Substitutions in a minibinder against alpha-ribazole phosphatase

A phenylalanine on a surface helix of bacterial alpha-ribazole phosphatase is the landmark of this binding site, an aromatic ring among aliphatic and polar side chains. The design set against it is a helical minibinder of 74 residues.

Target sequence: MTRVFLIRHGETTDEETGRVFKGVTDIPLSEKGLTRMKKAGEYLSSAKLDAVYTSALSRCITSGTFIASHHGLDVNVEPQLNEVHFGAWEGQTFEEIKRYYPDELKAWLADLENESPPNGEVLVDAQKRVVGAFEGIVDRHNGENCAIVAHAGTLRLILCHLLELRLSNMFRIGQSYGCINIVDFHKDLNPVISLINFSMYL

Starting binder: MSDFSDEDEKEAALQRLFALLIHHALDRAEGSPNNERLQRLIGRQVAKLKEMGVPREVIEKNEEFRRFKELVRS

In silico complex, binder last:
Amino acid sequence: MTRVFLIRHGETTDEETGRVFKGVTDIPLSEKGLTRMKKAGEYLSSAKLDAVYTSALSRCITSGTFIASHHGLDVNVEPQLNEVHFGAWEGQTFEEIKRYYPDELKAWLADLENESPPNGEVLVDAQKRVVGAFEGIVDRHNGENCAIVAHAGTLRLILCHLLELRLSNMFRIGQSYGCINIVDFHKDLNPVISLINFSMYL
Amino acid sequence: MSDFSDEDEKEAALQRLFALLIHHALDRAEGSPNNERLQRLIGRQVAKLKEMGVPREVIEKNEEFRRFKELVRS
Repeated sequence: MTRVFLIRHGETTDEETGRVFKGVTDIPLSEKGLTRMKKAGEYLSSAKLDAVYTSALSRCITSGTFIASHHGLDVNVEPQLNEVHFGAWEGQTFEEIKRYYPDELKAWLADLENESPPNGEVLVDAQKRVVGAFEGIVDRHNGENCAIVAHAGTLRLILCHLLELRLSNMFRIGQSYGCINIVDFHKDLNPVISLINFSMYL
Repeated sequence: MSDFSDEDEKEAALQRLFALLIHHALDRAEGSPNNERLQRLIGRQVAKLKEMGVPREVIEKNEEFRRFKELVRS
């Protein structure tokens, strides 16, 4: 039996002036995000972890390091877990995108699977790379437990895959900063999502 | 020239060091200044960065590293 903790990084500095689409732009954790991930690490210190994986972005490496340090583990950086590339929309608020890219935003919301932000990633392609990395991690840790620290888009793509949920519905899944999800893999059974979007660890 | 993955690995290793230093600083601010596990992990990460060829001055310019060094000396 393999248990995987899927964890979103903590709050980032853009939250202080207006939440933006971050994508692959390396926006660091805020002081609030650091405090939150310290608490997440403390909460997970009683869990048995054999490995910690992060995306290549500093907000995930920092978040994952706070968790891994309680277990004496290094982090394993996996670039295929990077957030969805939002192209021209990176660094902009939803209101700015609505104002400056109204047609592109409308097209994207109408067809999340096949449309993309200008110069950004199509979500079907992002899901392929993310799910590929996720499945590779699970296969390497049969009978072990691991943590994966990633992004709201990345985790939604994994959860959509596990639930066989169309990507048009991915935003029905909440993923709060520092949230913890748990997926349990049993021999000869489908995986079970036993916890989703949990953030009540103080 | 196409070996940018080595530079990406060095950057990731640096981010791990900075994260450990920040964690240590937060523990100190909360009244837990002698986290021996974090001190050991920081030492290992510095040694790893040196083996990877990361210049010493990149590490030593970091303010949290300087604070950590002063605490260990005192």

The binder starts with its first helix lying along the site. Its Ala12 and Arg16 meet the target's Val77 and Val75, Gln15 meets Ser58 and Ile61, and Ala19 and Leu20 meet Thr65. Further along, binder Ile22, His23 and Leu26 gather around the landmark, target Phe66, while binder Asp27 and Glu30 form salt bridges with target Lys38. All the structures and changes in binding described here are computed, and none has been measured.

Trial 1 changes the binder's alanine 19 to valine, which is predicted to be very harmful. Ala19 rests its methyl group against target Thr62 and Thr65, and with valine there the binder has no reliable modelled placement. Valine branches right beside the backbone, so it probably needs more room than the two helices leave between them. The starting design remains the running best.

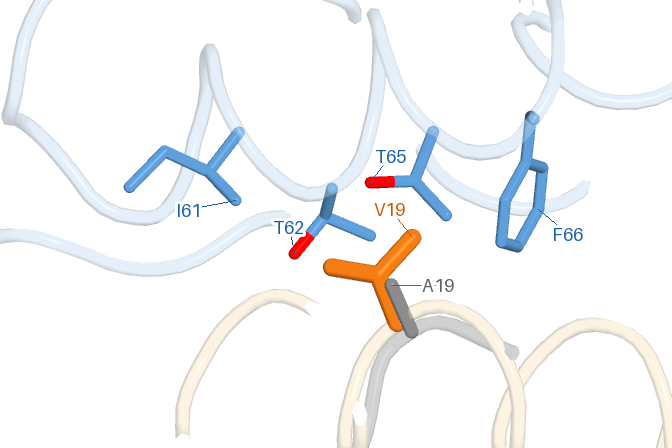
Alanine 19 to valine, overlaid on the earlier pose by target Thr62 and Thr65, with the old side chain gray, the new one orange and target residues blue. Dashes in these pictures mark polar contacts in a single prediction; only those that persist from model to model count as bonds in the text.

Trial 2 changes glutamine 15 to asparagine, alanine 19 to glutamate and isoleucine 22 to glutamate, and predicted affinity decreases sharply. The original residues cover the target from Ser58 and Ile61 to Leu34 and Phe66, whereas the variant cannot be placed with confidence. Burying carboxylates against threonines and a hydrophobic patch is likely to be costly, although the three effects cannot be separated. None of the substitutions is kept.

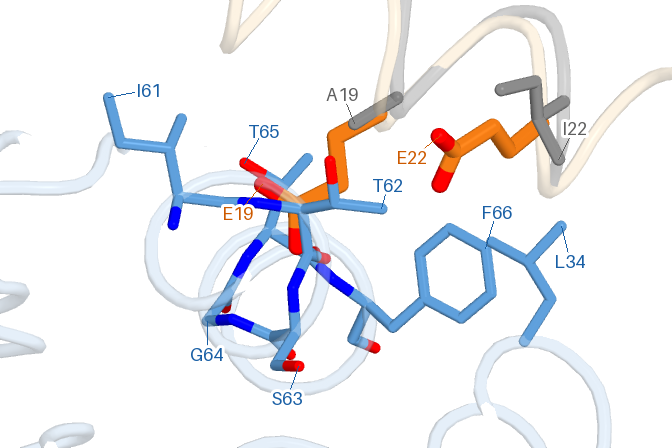
Alanine 19 and isoleucine 22 to glutamate, overlaid on the earlier pose near target Leu34, Thr62, Thr65 and Phe66.

In trial 3, histidine 23 to leucine is predicted to stabilize the complex greatly. The histidine lies against target Lys38 and Phe66 and makes a hydrogen bond to Ser69. Leucine gives up that bond but stays against the lysine and the ring. A nonpolar side chain probably suits these neighbors better, and it avoids the cost of stripping water from an imidazole. This variant becomes the running best.

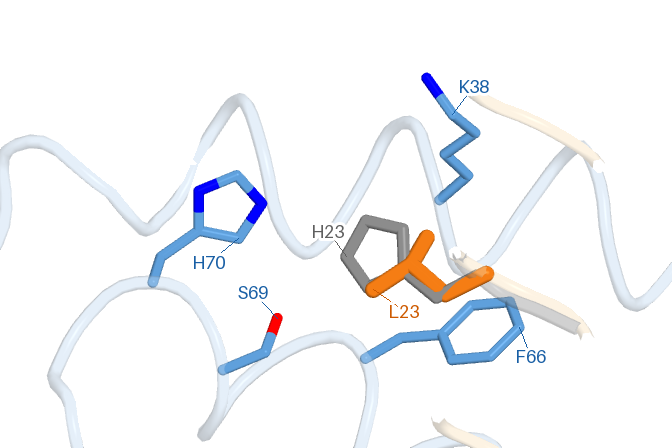
Histidine 23 to leucine beside target Lys38, Phe66, Ser69 and His70.

Trial 4 combines alanine 19 to lysine, leucine 20 to isoleucine and aspartate 27 to histidine, and is computed to be highly unfavorable. Before the change, these residues supply contacts with target Thr62 and Thr65 and a salt bridge to Lys38. Afterward no dependable arrangement emerges. A long, charged residue at position 19 is a plausible cause, given trial 1, but the other substitutions may contribute. The set is dropped.

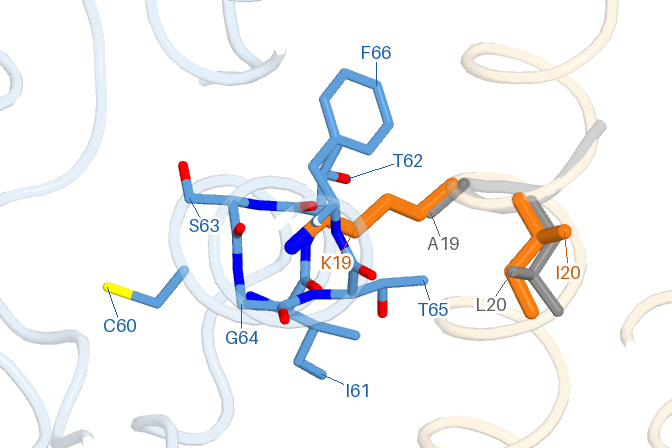
Alanine 19 to lysine and leucine 20 to isoleucine, overlaid on the earlier pose along target Cys60 to Phe66.

Trial 5 changes leucine 26 to lysine, glutamate 30 to arginine and arginine 37 to glutamate, and predicted affinity is much lower. In the running best, Leu26 touches target Lys38 and Phe66, Glu30 pairs with Lys38, and Arg37 on the second helix hydrogen-bonds to the backbone of target Ser69. The variant's position on the target is uncertain. Replacing Glu30 removes a like charge near target Glu42, but new positive charges around Lys38 and the loss of Arg37 may outweigh that relief. The running best stands.

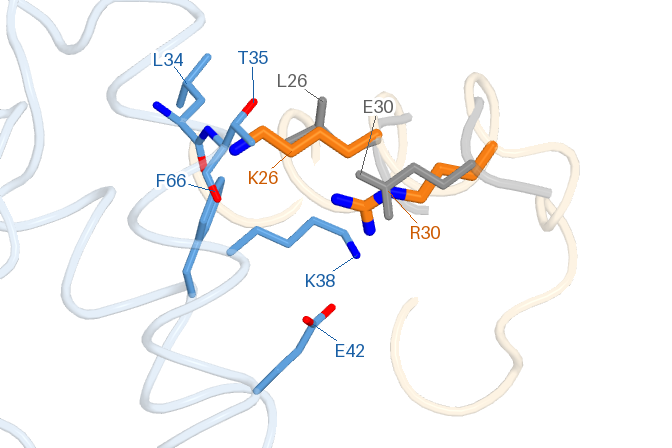
Leucine 26 to lysine and glutamate 30 to arginine, overlaid on the earlier pose near target Lys38, Glu42 and Phe66.

In trial 6, leucine 71 to isoleucine is predicted to be harmless, with no clear gain. The position is on the binder's fourth helix, where neither isomer makes lasting contact with the target. Leucine stays.

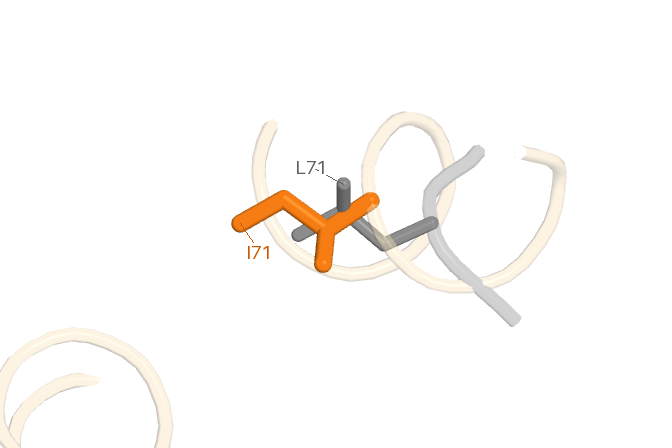
Leucine 71 to isoleucine, with no target residue near enough to draw.

Trial 7 changes serine 2 to isoleucine, and predicted affinity increases. The serine, in the binder's N-terminal loop, has no settled partner. Isoleucine nestles against target Pro79, Gln80, Asn82 and Arg129, and its backbone hydrogen-bonds to Gln80. The larger nonpolar side chain seems to anchor a loose end, since even polar residues offer carbon surfaces to lean on. The substitution joins Leu23 in the running best.

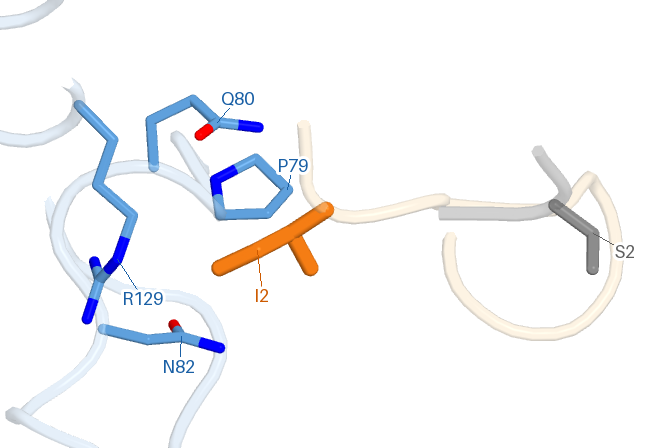
Serine 2 to isoleucine, with the old binder overlaid on the new pose by target Pro79, Gln80, Asn82 and Arg129.

Trial 8, alanine 19 to asparagine, is predicted to destabilize the complex severely. Asparagine still touches target Thr62 and Thr65 and adds a hydrogen bond to Thr62, and binder Leu26 gains contact with target Leu34. However, binder Ile2 loses its hold on Gln80 and Arg129, including the backbone bond. The extra bulk may shift the whole binder, at a cost that a local hydrogen bond cannot repay. Alanine is retained.

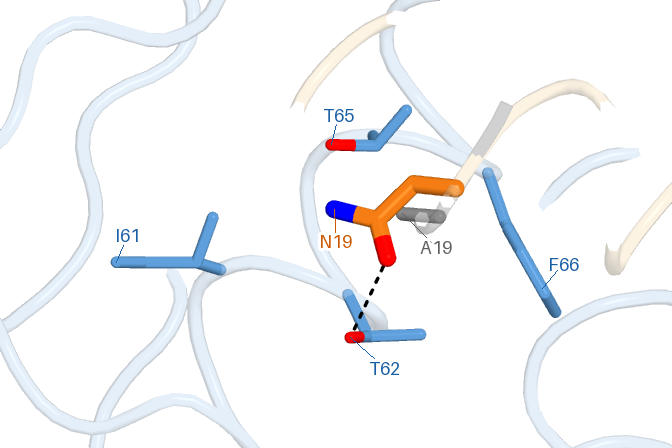
Alanine 19 to asparagine among target Ile61, Thr62, Thr65 and Phe66.

Trial 9 brings together arginine 16 to isoleucine, isoleucine 22 to tyrosine and phenylalanine 68 to tyrosine, and is computed to be favorable. Position 16 trades a salt bridge with target Asp74 for nonpolar contact with Ile61, while staying on Val75. Tyr22 meets target Leu34 and Phe66 as the isoleucine does, and position 68 remains out of steady contact. Elsewhere, binder Arg44 takes over the pairing with Asp74 and Arg37 reaches target Gly72, while Leu23 and Asp27 part from Lys38 and Leu26 from Phe66. Better hydrophobic fit at 16 or 22 could explain the gain, but no substitution is tested alone. All three enter the running best.

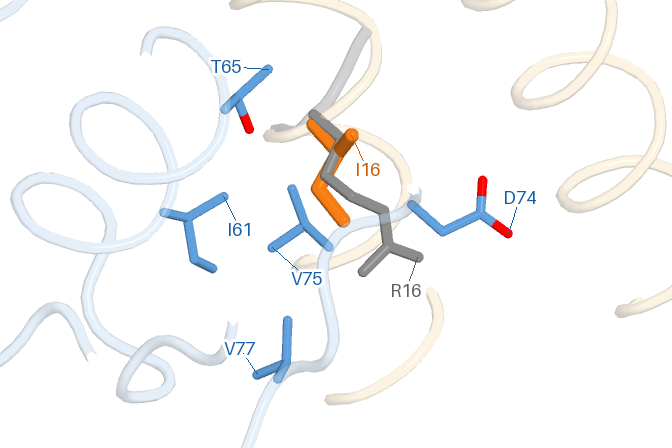
Arginine 16 to isoleucine near target Ile61, Asp74 and Val75.

In trial 10, phenylalanine 4 to tryptophan leaves predicted affinity about the same. From the N-terminal loop, either ring lies on target Ala56, Val77 and Pro79, so the larger one finds no new partner. Phenylalanine stays.

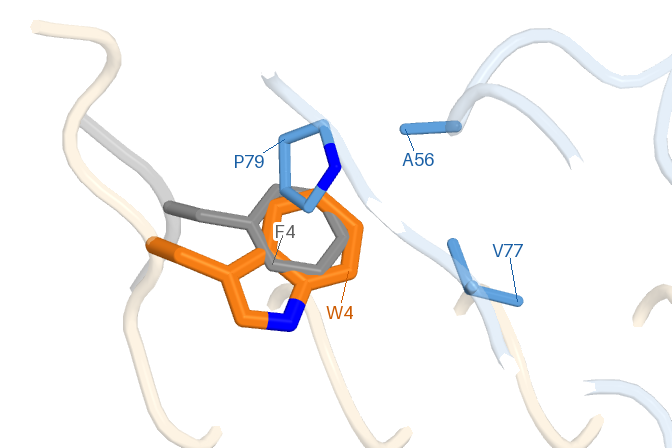
Phenylalanine 4 to tryptophan against target Ala56, Val77 and Pro79.

Trial 11 combines phenylalanine 4 to tryptophan, glutamine 15 to isoleucine and leucine 71 to isoleucine, and is computed to be roughly neutral. Positions 4 and 15 keep their partners, and 71 still has none. Binder Ala19 gains contact with target Phe66, while Ile2 loses its backbone bond to Gln80. These shifts may cancel or may simply be minor. The running best is unchanged.

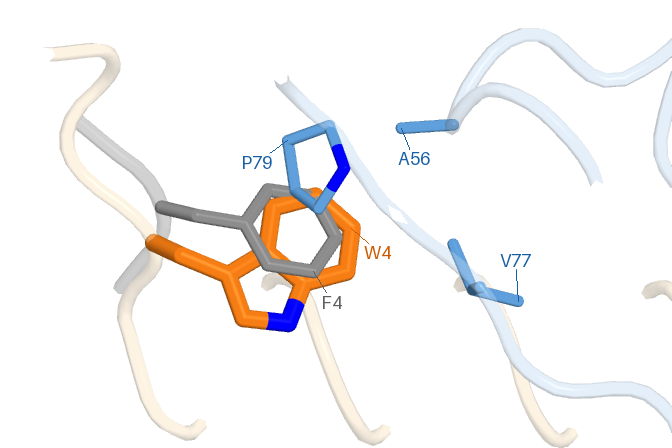
Phenylalanine 4 to tryptophan in trial 11, with target Ala56, Val77 and Pro79.

Trial 12 makes glutamine 15 to isoleucine alone, which is predicted to be harmless but of no clear benefit. Both side chains lie against target Ser58 and Ile61, and binder Ala19 again picks up Phe66. The glutamine's amide therefore appears dispensable, and added hydrophobicity here seems to earn little. The substitution is not carried forward.

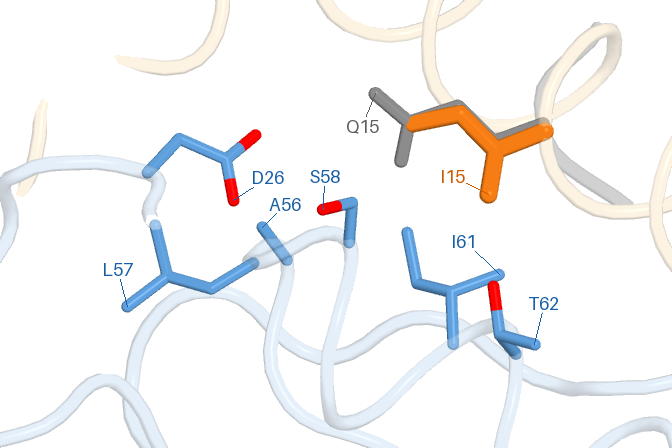
Glutamine 15 to isoleucine near target Leu57, Ser58, Ile61 and Thr62.

With leucine 23 to lysine in trial 13, predicted affinity decreases steeply. Leucine sits against target Phe66, and the lysine variant has no trustworthy bound model. Its charge would lie beside the ring and near target Lys38. Together with the advantage of leucine over histidine, this suggests that the position favors a nonpolar side chain. Leucine is kept.

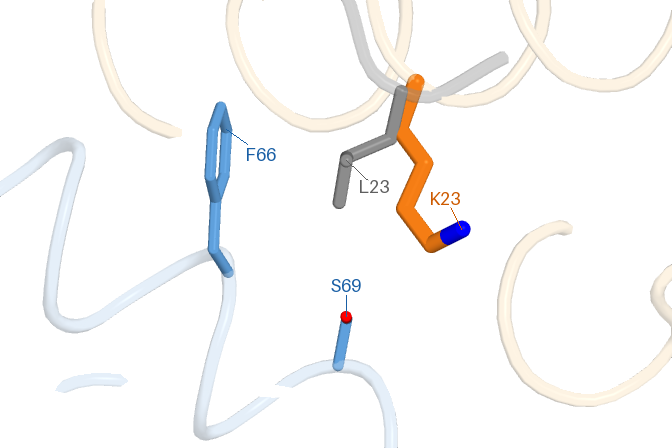
Leucine 23 to lysine, overlaid on the earlier pose by target Phe66 and Ser69.

Trial 14 changes lysine 48 to asparagine, which is predicted to be harmful. Neither residue, on the second helix, touches the target consistently. The variant even restores the contacts of binder Leu23 and Asp27 with target Lys38, and of Leu26 with Phe66, so the contacts do not explain the loss. Asparagine's weak tendency to form helices is one possible reason. Lysine remains.

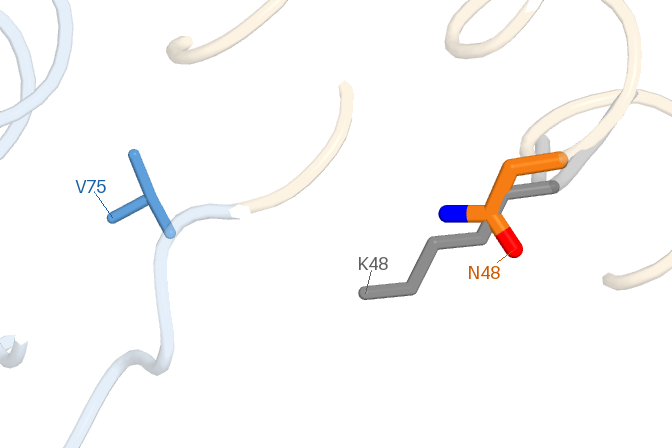
Lysine 48 to asparagine, shown with target Val75.

Trial 15 changes phenylalanine 4 to isoleucine, leucine 20 to threonine and arginine 37 to serine, and is predicted to destabilize the complex greatly. In the running best, Phe4 covers target Ala56, Val77 and Pro79, Leu20 meets Thr65, and Arg37 lies along His70 and Gly72, bonding to the His70 backbone. The variant has no convincing placement. Shrinking three separate supports probably removes too much interface, though their individual shares are unknown. All three substitutions are discarded.

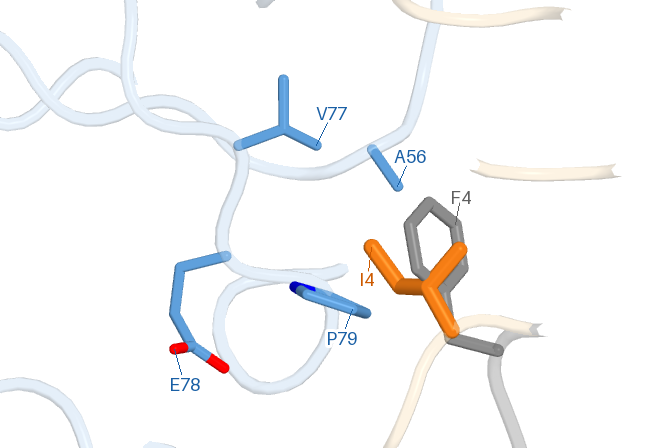
Phenylalanine 4 to isoleucine, overlaid on the earlier pose near target Ala56, Val77 and Pro79.

Trial 16 applies leucine 71 to isoleucine to the current running best, and predicted affinity is essentially unchanged. The position again has no regular target partner. Binder Ile16 loses contact with target Ile61, at no evident cost. The substitution is not adopted.

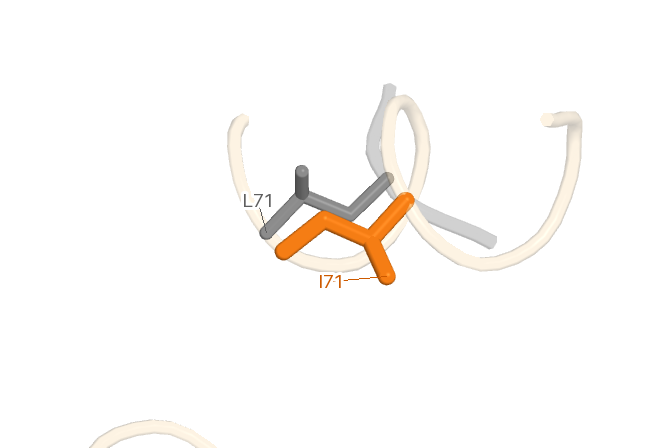
Leucine 71 to isoleucine in trial 16, with no target residue within drawing range.

In trial 17, isoleucine 2 to methionine is computed to be about neutral. Methionine keeps the contacts with target Pro79, Gln80 and Asn82, without the Arg129 contact or the backbone bond to Gln80. This suggests that nonpolar coverage of the patch matters more than those particular interactions. Isoleucine stays.

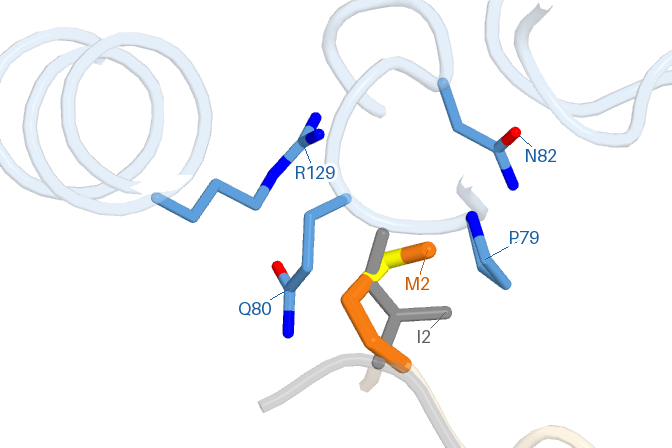
Isoleucine 2 to methionine beside target Pro79, Gln80, Asn82 and Arg129.

The best design overall is the one from trial 9, which differs from the start by Ile2, Ile16, Tyr22, Leu23 and Tyr68. Its predicted affinity is much higher than that of the starting binder, and its interface is modelled with confidence.

Final binder: MIDFSDEDEKEAALQILFALLYLHALDRAEGSPNNERLQRLIGRQVAKLKEMGVPREVIEKNEEFRRYKELVRS

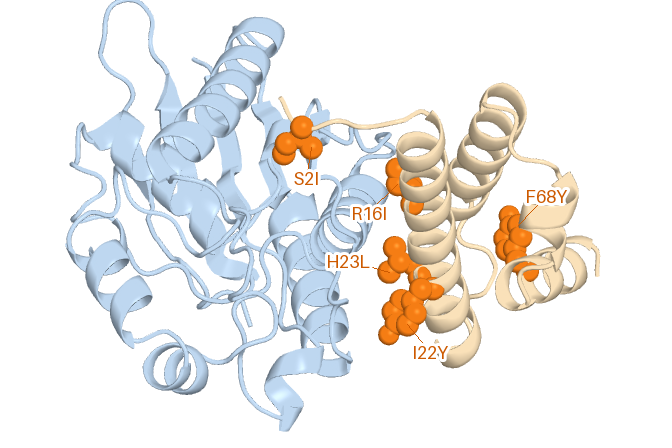
The whole final complex, with the target pale blue, the binder pale orange and the side chains that differ from the start as orange spheres.

For this target, the predictions favor a binder helix that lies close against Thr62, Thr65 and Phe66. The clearest preferences are a small residue at binder position 19, where every variant replacing alanine fares far worse, and a nonpolar one such as leucine at 23. Isoleucine or methionine at position 2 extends the interface to target Pro79 and Gln80. Ile16 and Tyr22 are favored as part of a group, with their separate effects unknown. Position 4 accepts phenylalanine or tryptophan, and position 15 glutamine or isoleucine.

Binder Leu20 and Leu26 flank this core, while Arg37, Leu41 and Arg44 engage the target from Ser69 to Asp74, though none of these is tested alone. The predictions argue against added bulk at 19 even when it brings a hydrogen bond, against charged side chains facing target Phe66, against asparagine at 48 in the second helix, and against trimming several supporting side chains at once.